# Minibinder variants at a β-strand edge of a DUF6919 protein

The binder covered the exposed edge of a β-strand and a neighbouring hydrophobic patch on a DUF6919 domain-containing protein from Actinomycetes. All structures and outcomes described here were computed, and none was measured in an experiment.

Target sequence: MKFPFTWPWMSRADRRTWRAARTVTDLGELMARWLEGDIASRPGYEARWGPDAETSPLVPTLAALCRAGYITTGSQPGLTGLGANGGWWEQHAWIDLVVTDRALLDRLVATVDGVMLVRVHDHHRGAPAANVGPSVVATTCDGEPRMEVGARTRAIDMPRLWPGLHRDLYEEITHGWYVTVVAPTAGSGGDRLLWDLLDEVSSGRERDEPDWWTYEPEPGECRLCGAPILHSGPYCGPACQIADQGDPSPEPRKAVS

Starting design, a 63-residue minibinder: MEFRLSDDVRVEVDLDPEGRVERIIVLYGGDVYIYPAAFEPEVREILRRVAELVESGRLELVP

Predicted complex (target, then binder):
């Protein structure tokens, strides 16, 4: 296996910009600008890569997190629907991020605690050699697991996660707290709650006891039959979707951080 | 309620006013794992393990 140390699709100016970052604050600003389209390329991402259309509404939240010192490394919206393969896909919203400031970690955890699944991995002594510990099923198709998240990052994977950075920044970011937050329900109900909580985290506002302490998802109604539904799709299931539209929905896509 | 399995492992089980589990927090060295009650398979297994350890006298309640 070959590990390229350069990305030929990146301009020399962009490579210098990323390598010039020295702090997590610098990195967060660069990540935010890349998410917003102000920087054309990022190390480890091909030129045609960027936020997918489905993540475009999330860019303000992701960019604000990065600028606040929560460096996002991956995310996925909550979705349900019939995929191109004819299977019923159910997808939890989740985010992976890194933080190196304890006060920022504490704010994040306090904000999502009690509502979201949270995994905090402390890498101040370095990442492990093996991918140990449990993961969480974040996506199913017809009830079968298709994606898992929240496993601990291995030391061998760190260079692939943080390519093209100055050595001092790389040392800092690889020894931070690695956090996964997962919405407990699939679909748009859990998705909206996760992203609303993350907006609060990035705003810096003190957390009051929010109305969502008694959160219960409001059921939608199936567009065809009127049955109550708790997931994000417009139909209670594939039979109603097919009867109304005739075409399956595209398969859910992983969002780019 | 907080329980200690070893010097490095503690489990906090938070209850609602009706005595039902609302969330579980596992502290493992510097790592933190928070499980809301809605994540059923993981919560059920953790509760099963805590009950076994309490019955065996292996779990210590932390004041």
């Amino acid at each position: 296996m070959k590990f390229p140390f350069t990305w030929p699709w990146m301009s020399r100016a962009d490579r210098r910009t990323w390598r010039a970052a020295r702090t997590v604050t610098d990195l967060g600003e660069l990540m935010a600008r890349w998410l917003e389209g102000d920087i054309a390329s990022r190390p480890g991402y091909e030129a045609r890569w960027g936020p997918d259309a489905e993540t475009s509404p999330l860019v303000p939240t992701l960019a604000a997190l990065c600028r606040a010192g929560y460096i996002t490394t991956g995310s996925q919206p909550g979705l349900t629907g019939l995929g191109a393969n004819g299977g019923w896909w159910e997808q939890h919203a989740w985010i992976d991020l890194v933080v190196t400031d304890r006060a920022l970690l504490d704010r994040l955890v306090a904000t999502v605690d009690g509502v979201m699944l949270v995994r905090v991995h402390d890498h101040h002594r370095g990442a492990p050699a093996a991918n140990v510990g449990p993961s969480v099923v974040a996506t199913t198709c017809d009830g079968e697991p298709r994606m898992e998240v929240g496993a601990r990052t291995r030391a061998i994977d760190m260079p692939r996660l943080w390519p093209g950075l100055h050595r001092d920044l790389y040392e800092e970011i690889t020894h931070g707290w690695y956090v996964t937050v997962v919405a407990p329900t699939a679909g748009s109900g859990g998705d909206r709650l996760l992203w609303d909580l993350l907006d609060e985290v990035s705003s810096g506002r003190e957390r009051d006891e929010p109305d969502w302490w008694t959160y219960e998802p409001e059921p939608g109604e199936c567009r065809l039959c009127g049955a109550p539904i708790l997931h994000s799709g417009p139909y209670c299931g594939p039979a109603c979707q097919i009867a109304d539209q005739g075409d399956p929905s595209p398969e859910p896509r992983k969002a780019v951080s | 309620m907080e329980f200690r399995l070893s010097d490095d492992v503690r489990v906090e089980v938070d209850l609602d006013p009706e005595g039902r589990v609302e969330r579980i927090i596992v502290l493992y060295g510097g790592d933190v794992y928070i499980y809301p009650a809605a994540f059923e398979p993981e919560v059920r297994e953790i509760l099963r393990r805590v009950a076994e350890l309490v019955e065996s006298g292996r779990l210590e309640l932390v004041p």

The binder's fourth strand paired with the target strand through backbone hydrogen bonds to target V118 and V120. All mutations were in the binder, and each mutant was made from, and compared with, the best design so far.

## 1. Y35E+F39W

Binder Y35, on the fourth strand, rested against target L117, while F39 in the following loop sat among target L117, V136, V182, A183 and P184. The mutant was predicted to bind worse than the start. It could not be placed reliably on the target. Either a charge beside L117 or a larger ring may have fitted this hydrophobic patch poorly.

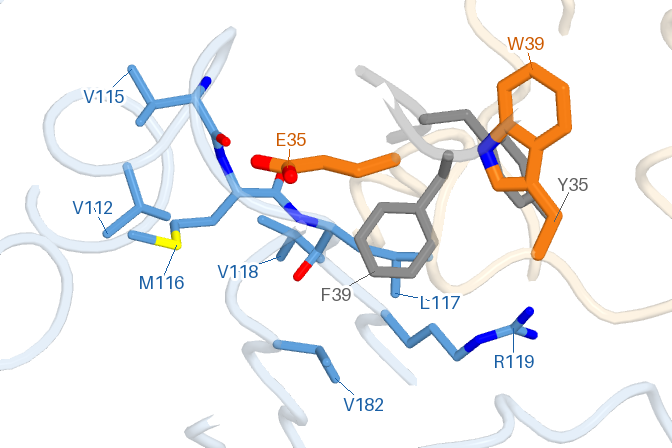
Y35E+F39W overlaid on the earlier pose near target L117, R119 and V182, with old side chains gray, new ones orange and target residues blue. In every panel, a dashed line is a polar contact in that particular model; a bond that most other predictions lack is treated as absent in the text.

## 2. I34F+F39E

Binder I34 touched target V118 and paired with its backbone, and F39 covered the hydrophobic patch. Predicted binding was weaker, and the start remained the best design so far. No clear binding mode emerged. Burying glutamate would probably be costly, though phenylalanine may also have crowded the paired strands.

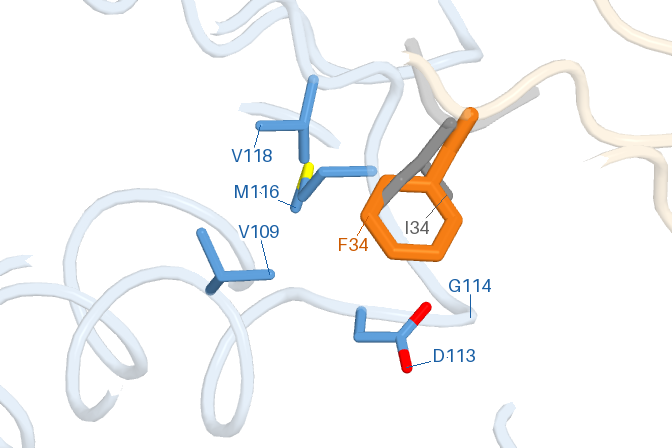
I34F overlaid on the earlier pose near target V109, M116 and V118.

## 3. I46V+L59M

Neither I46, in the binder's helix, nor L59, in a loop, made lasting contact with the target. The mutant came out ahead in the prediction and became the best design so far. The new residues also lacked consistent contacts, so the interface did not explain the gain.

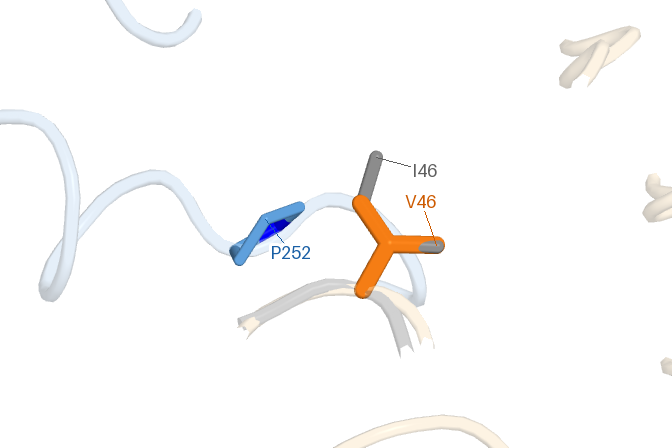
I46V, with the old binder overlaid on the new pose, near target P252.

## 4. L5F+R23L

Binder L5, on the first strand, had no regular target partner, whereas R23, on the third, formed a salt bridge with target D113. This mutant was expected to be a much weaker binder. Its position was uncertain. Leucine cannot pair with aspartate, which is a plausible cause, although L5F may have disturbed the fold.

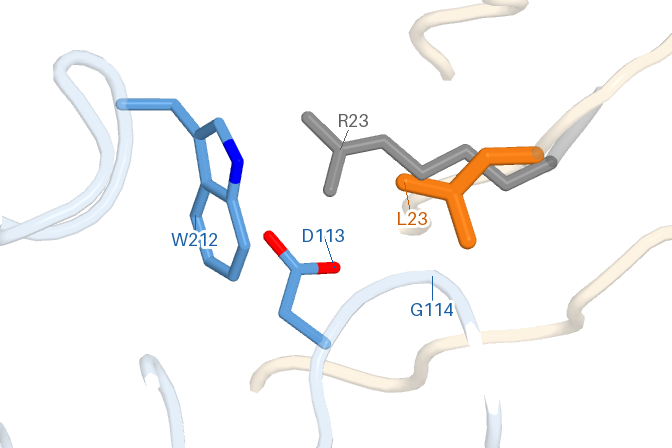
R23L overlaid on the earlier pose near target D113, G114 and W212.

## 5. D31Q+V32R

On the binder's fourth strand, D31 touched target H121, hydrogen-bonded to the D122 backbone and formed a salt bridge with R152. Binder V32 paired with the backbone of target V120 and lay against W213. The mutant fell far behind in the prediction, with no dependable placement. Removing a negative charge and adding a long, positive side chain may have disrupted the strand pairing.

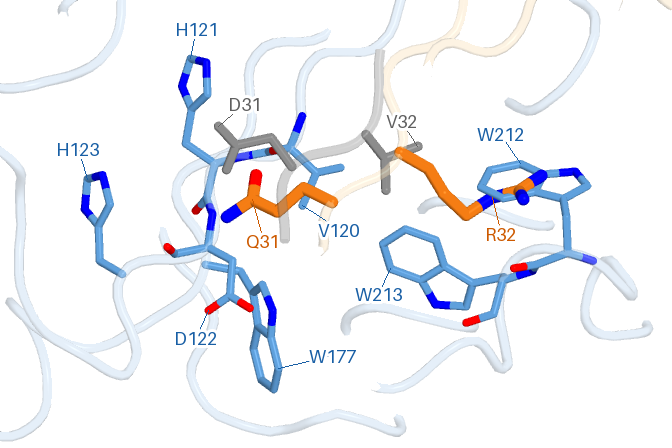
D31Q+V32R overlaid on the earlier pose near target V120, H121, D122 and W213.

## 6. Y35V+F39T

Binder Y35 contacted target L117 and hydrogen-bonded to R119, next to F39 on the hydrophobic patch. Predicted binding was much weaker. The complex was poorly defined, probably because two short side chains could not cover the surface that the rings had buried.

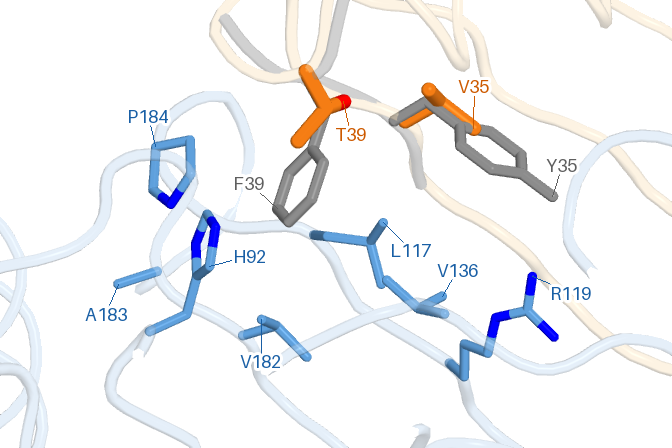
Y35V+F39T overlaid on the earlier pose near target L117, R119, V136 and P184.

## 7. R10V+R49P

Binder R10, on the second strand, and R49, in the helix, had no persistent target contacts. Together the mutations were expected to hurt greatly. No reliable pose was obtained. Proline lacks the amide hydrogen needed within a helix, so damage to the binder's fold is a likely cause.

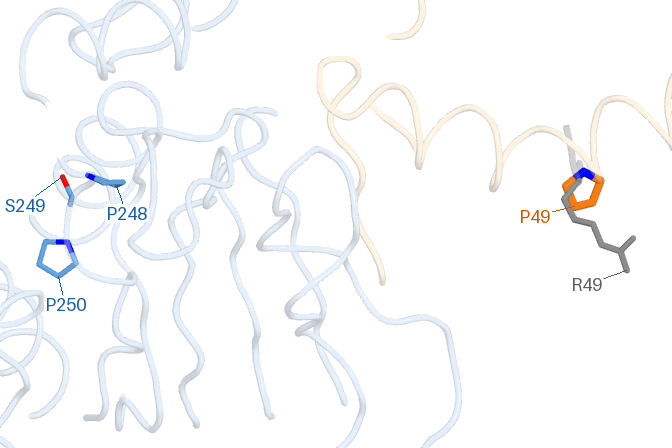
R49P with target P248, S249 and P250.

## 8. Y35E+R49Q

Binder Y35 engaged target L117 and R119, while R49 had no settled partner. The mutant was predicted to bind far worse. Its placement was unresolved. Glutamate might attract R119, but probably could not replace the ring against L117, although the effect of R49Q was not separated.

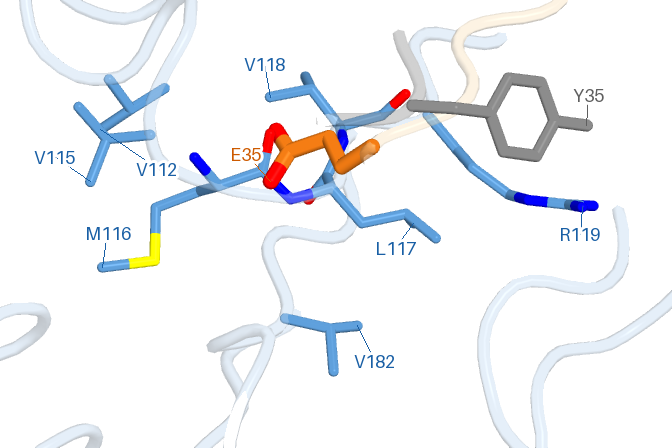
Y35E overlaid on the earlier pose near target L117, R119 and V182.

## 9. I25D+V32R

Binder I25, on the third strand, lay against target W212, and V32 met target V120 and W213. The pair came out far behind in the prediction. No bound arrangement could be trusted. Charges at these hydrophobic positions may have destabilised the binder's sheet or its fit against the tryptophans.

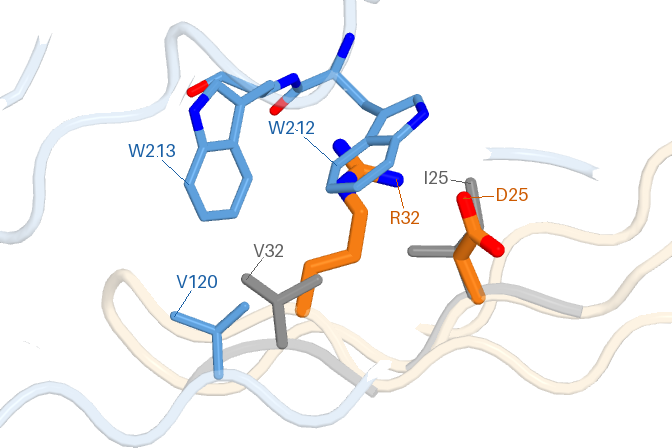
I25D+V32R overlaid on the earlier pose near target V120, W212 and W213.

## 10. E42S+V46A

In the binder's helix, E42 grazed target V136, and V46 made no sustained contact. A much weaker binder was expected from this combination. The pose was uncertain, and such sparse earlier contacts did not explain the loss. The smaller residues may have loosened the helix or its packing.

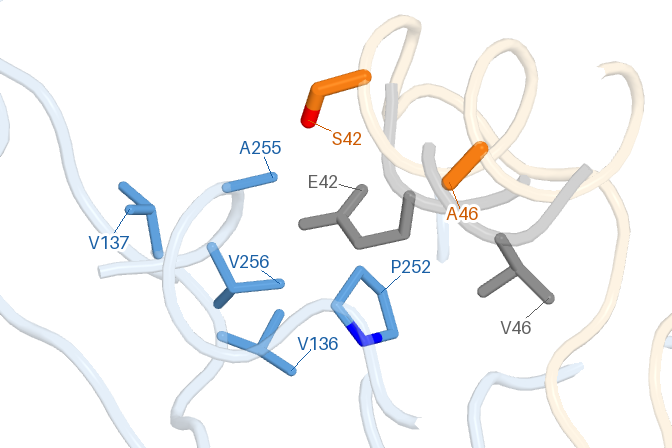
E42S+V46A overlaid on the earlier pose near target V136, V137 and P252.

## 11. R23K+Y33M

Binder R23 formed the salt bridge with target D113. Y33, on the fourth strand, lay across target R119 and H121 and hydrogen-bonded to the latter. Predicted binding was stronger, and both mutations were carried forward with I46V+L59M.

K23 kept the salt bridge, and M33 kept both neighbours without the hydrogen bond. The binder shifted, bringing Y28 against target V132, and Y35 and E42 against target P134. Binder P36 left target V115, and A38 left target P184. Closer contact with the target's P128–P134 loop may explain the gain, but neither mutation was tested alone.

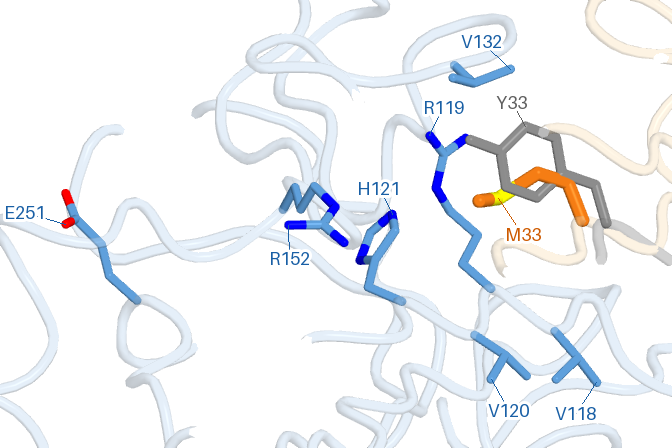
Y33M with target R119, H121 and V132.

## 12. G30E+V46F

G30, in a binder loop, brushed target D122 and R125, and V46 now touched target P134. The mutant was predicted to bind much worse than the new best design so far. It lacked a well-defined pose. The turn may have needed glycine's flexibility, or phenylalanine may have been too bulky beside P134.

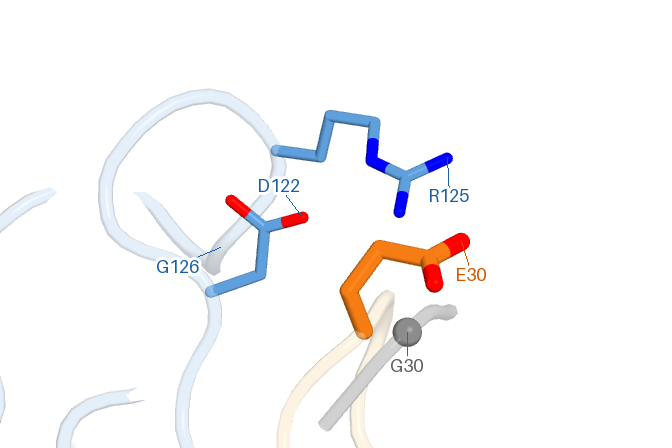
G30E with target D122, R125 and G126.

## 13. P36L+F39S

Binder P36, on the fourth strand, rested on target M116 and L117, while F39 contacted target L117, V182, A183 and P184. These mutations were expected to hurt severely. The mutant could not be positioned with confidence. Serine probably left the hydrophobic patch uncovered, and losing proline may have loosened the nearby backbone.

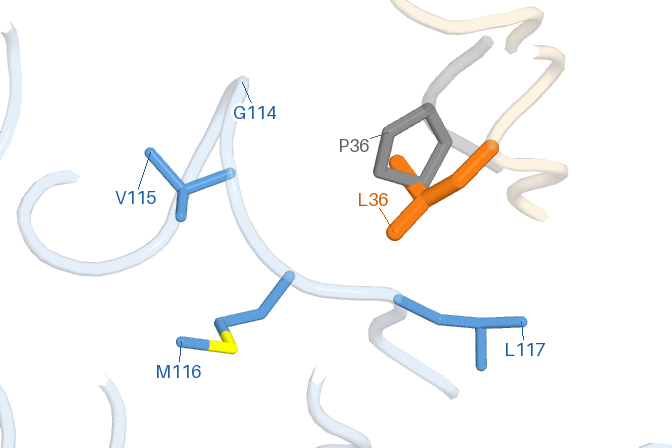
P36L overlaid on the earlier pose near target V115, M116 and L117.

## 14. Y28E

Y28, on the binder's third strand, leaned against target P128 and V132. The mutant came out far ahead in the prediction and became the best design so far.

E28 retained both contacts, added target N131 and hydrogen-bonded to the backbone of N131 and V132. Binder V9, M33 and E42 gained contacts with target A130, G133 and V136, respectively. A carboxylate can accept hydrogen bonds from successive backbone amides, which probably anchored this loop better than the ring had.

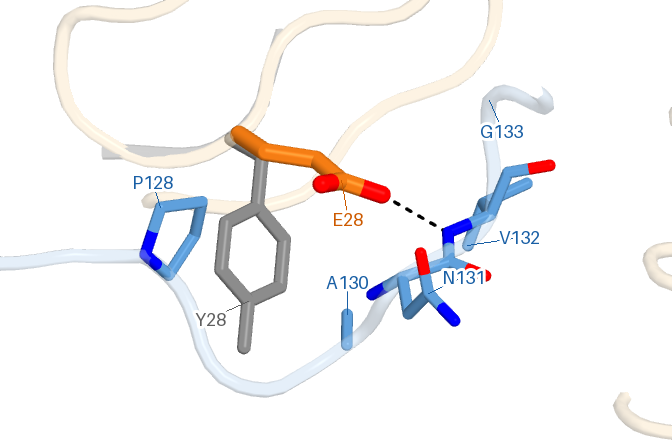
Y28E with target P128, N131 and V132.

## 15. M33Y+E42Q

Binder M33 touched target R119 and G133. Binder E42 contacted target P134 and V136 and hydrogen-bonded to the V137 backbone. Predicted binding was about the same, and the mutant was not kept.

Y33 regained its hydrogen bond to target H121, while Q42 retained only P134. Binder P36 reached target G114, and R49 reached target P134 and the N131 backbone. Gains and losses may have cancelled.

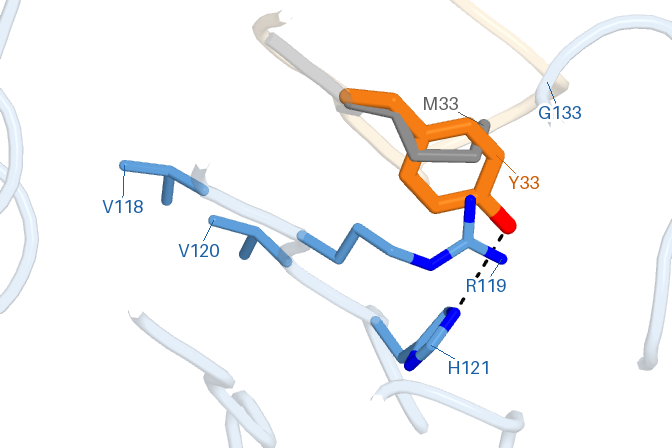
M33Y with target R119, H121 and G133.

## 16. E28I

Binder E28 lay against target P128, N131 and V132, hydrogen-bonding to the loop backbone. The mutant was expected to be a weaker binder, so E28 stayed.

I28 touched target P128, A130 and V132 but made no hydrogen bonds to them. Binder D8 lost its salt bridge with target R125, and V9 and V26 lost target A130 and V132, although M33 gained target H121 and V132. Nonpolar contact alone apparently held this loop less well.

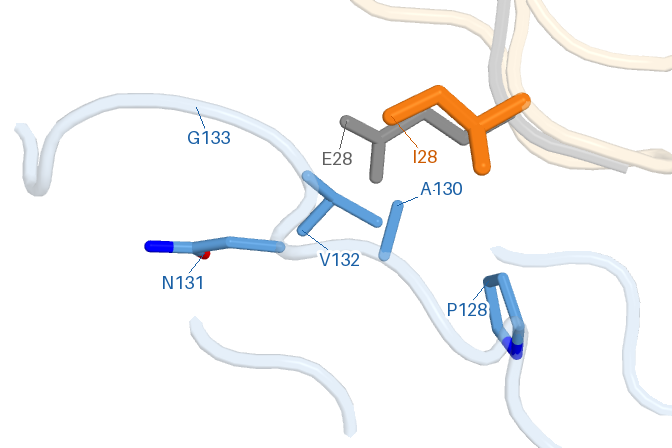
E28I with target P128, A130, N131 and V132.

## 17. D31Y

Binder D31 contacted target H121, P128 and the D122 backbone, and formed the salt bridge with R152. The prediction was essentially unchanged, and D31 was retained.

Y31 lay against target R119, H121, G150 and R152 and hydrogen-bonded to the G150 backbone. Binder E28 took over the salt bridge, and G30 bonded to the backbone of target D122, while Y35 lost its hydrogen bond to target R119. These replacement contacts probably compensated for the missing aspartate.

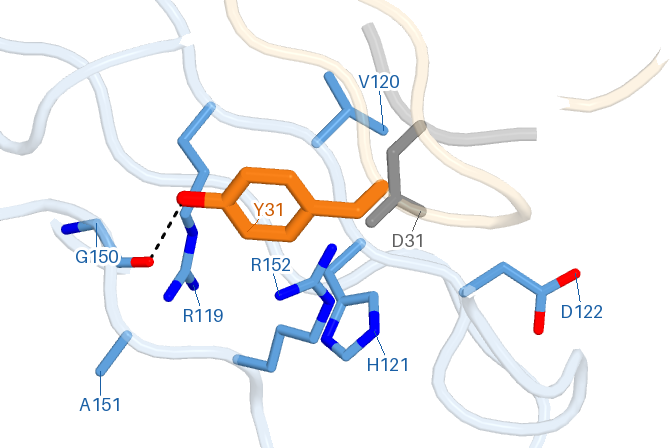
D31Y with target R119, H121, G150 and R152.

## 18. I34W+E45Y

Binder I34 paired with the backbone of target V118, and E45, in the helix, touched target P134. Predicted binding was far weaker. No convincing pose was found. As with I34F, a large ring may have obstructed strand pairing, though both mutants carried a second mutation.

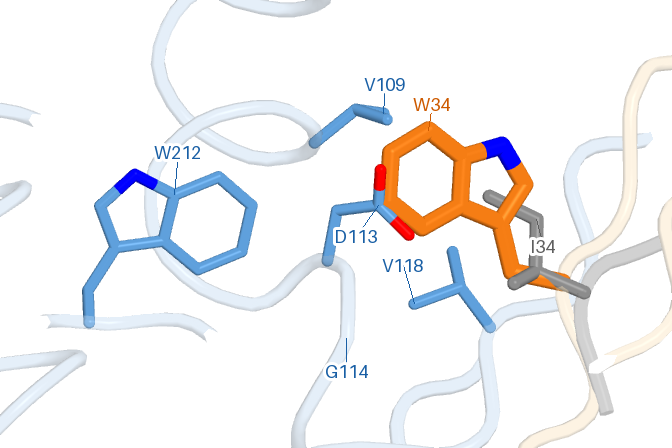
I34W overlaid on the earlier pose near target V109, V118 and W212.

## What the predictions favored

The best design overall was mutant 14, carrying R23K+Y28E+Y33M+I46V+L59M. It was predicted to bind far better than the start, with a confidently modelled interface.

Final sequence: MEFRLSDDVRVEVDLDPEGRVEKIIVLEGGDVMIYPAAFEPEVREVLRRVAELVESGRMELVP

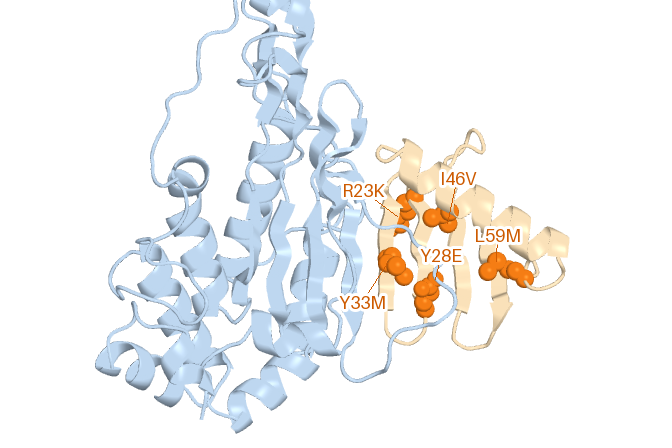
The final complex, with the target pale blue, the binder pale orange and side chains that differ from the start as orange spheres.

The predictions favored a binder strand paired with target V120 and V118 through compact, hydrophobic V32 and I34, followed by Y35, P36 and F39 over the patch around target L117. The clearest single preference was for glutamate at binder position 28, where it hydrogen-bonded to the backbone of target N131 and V132 and outranked both tyrosine and isoleucine.

The favored designs also kept a positive residue at position 23 opposite target D113, and valine at 46 beside target P134. Position 31 accepted aspartate or tyrosine, and comparable designs carried methionine or tyrosine at 33.

On the less direct evidence of double mutants, the predictions disfavored charged or small residues at 35 and 39, tryptophan at 39, charges at 25 and 32, large rings at 34 and 46, alanine at 46, and proline within the helix.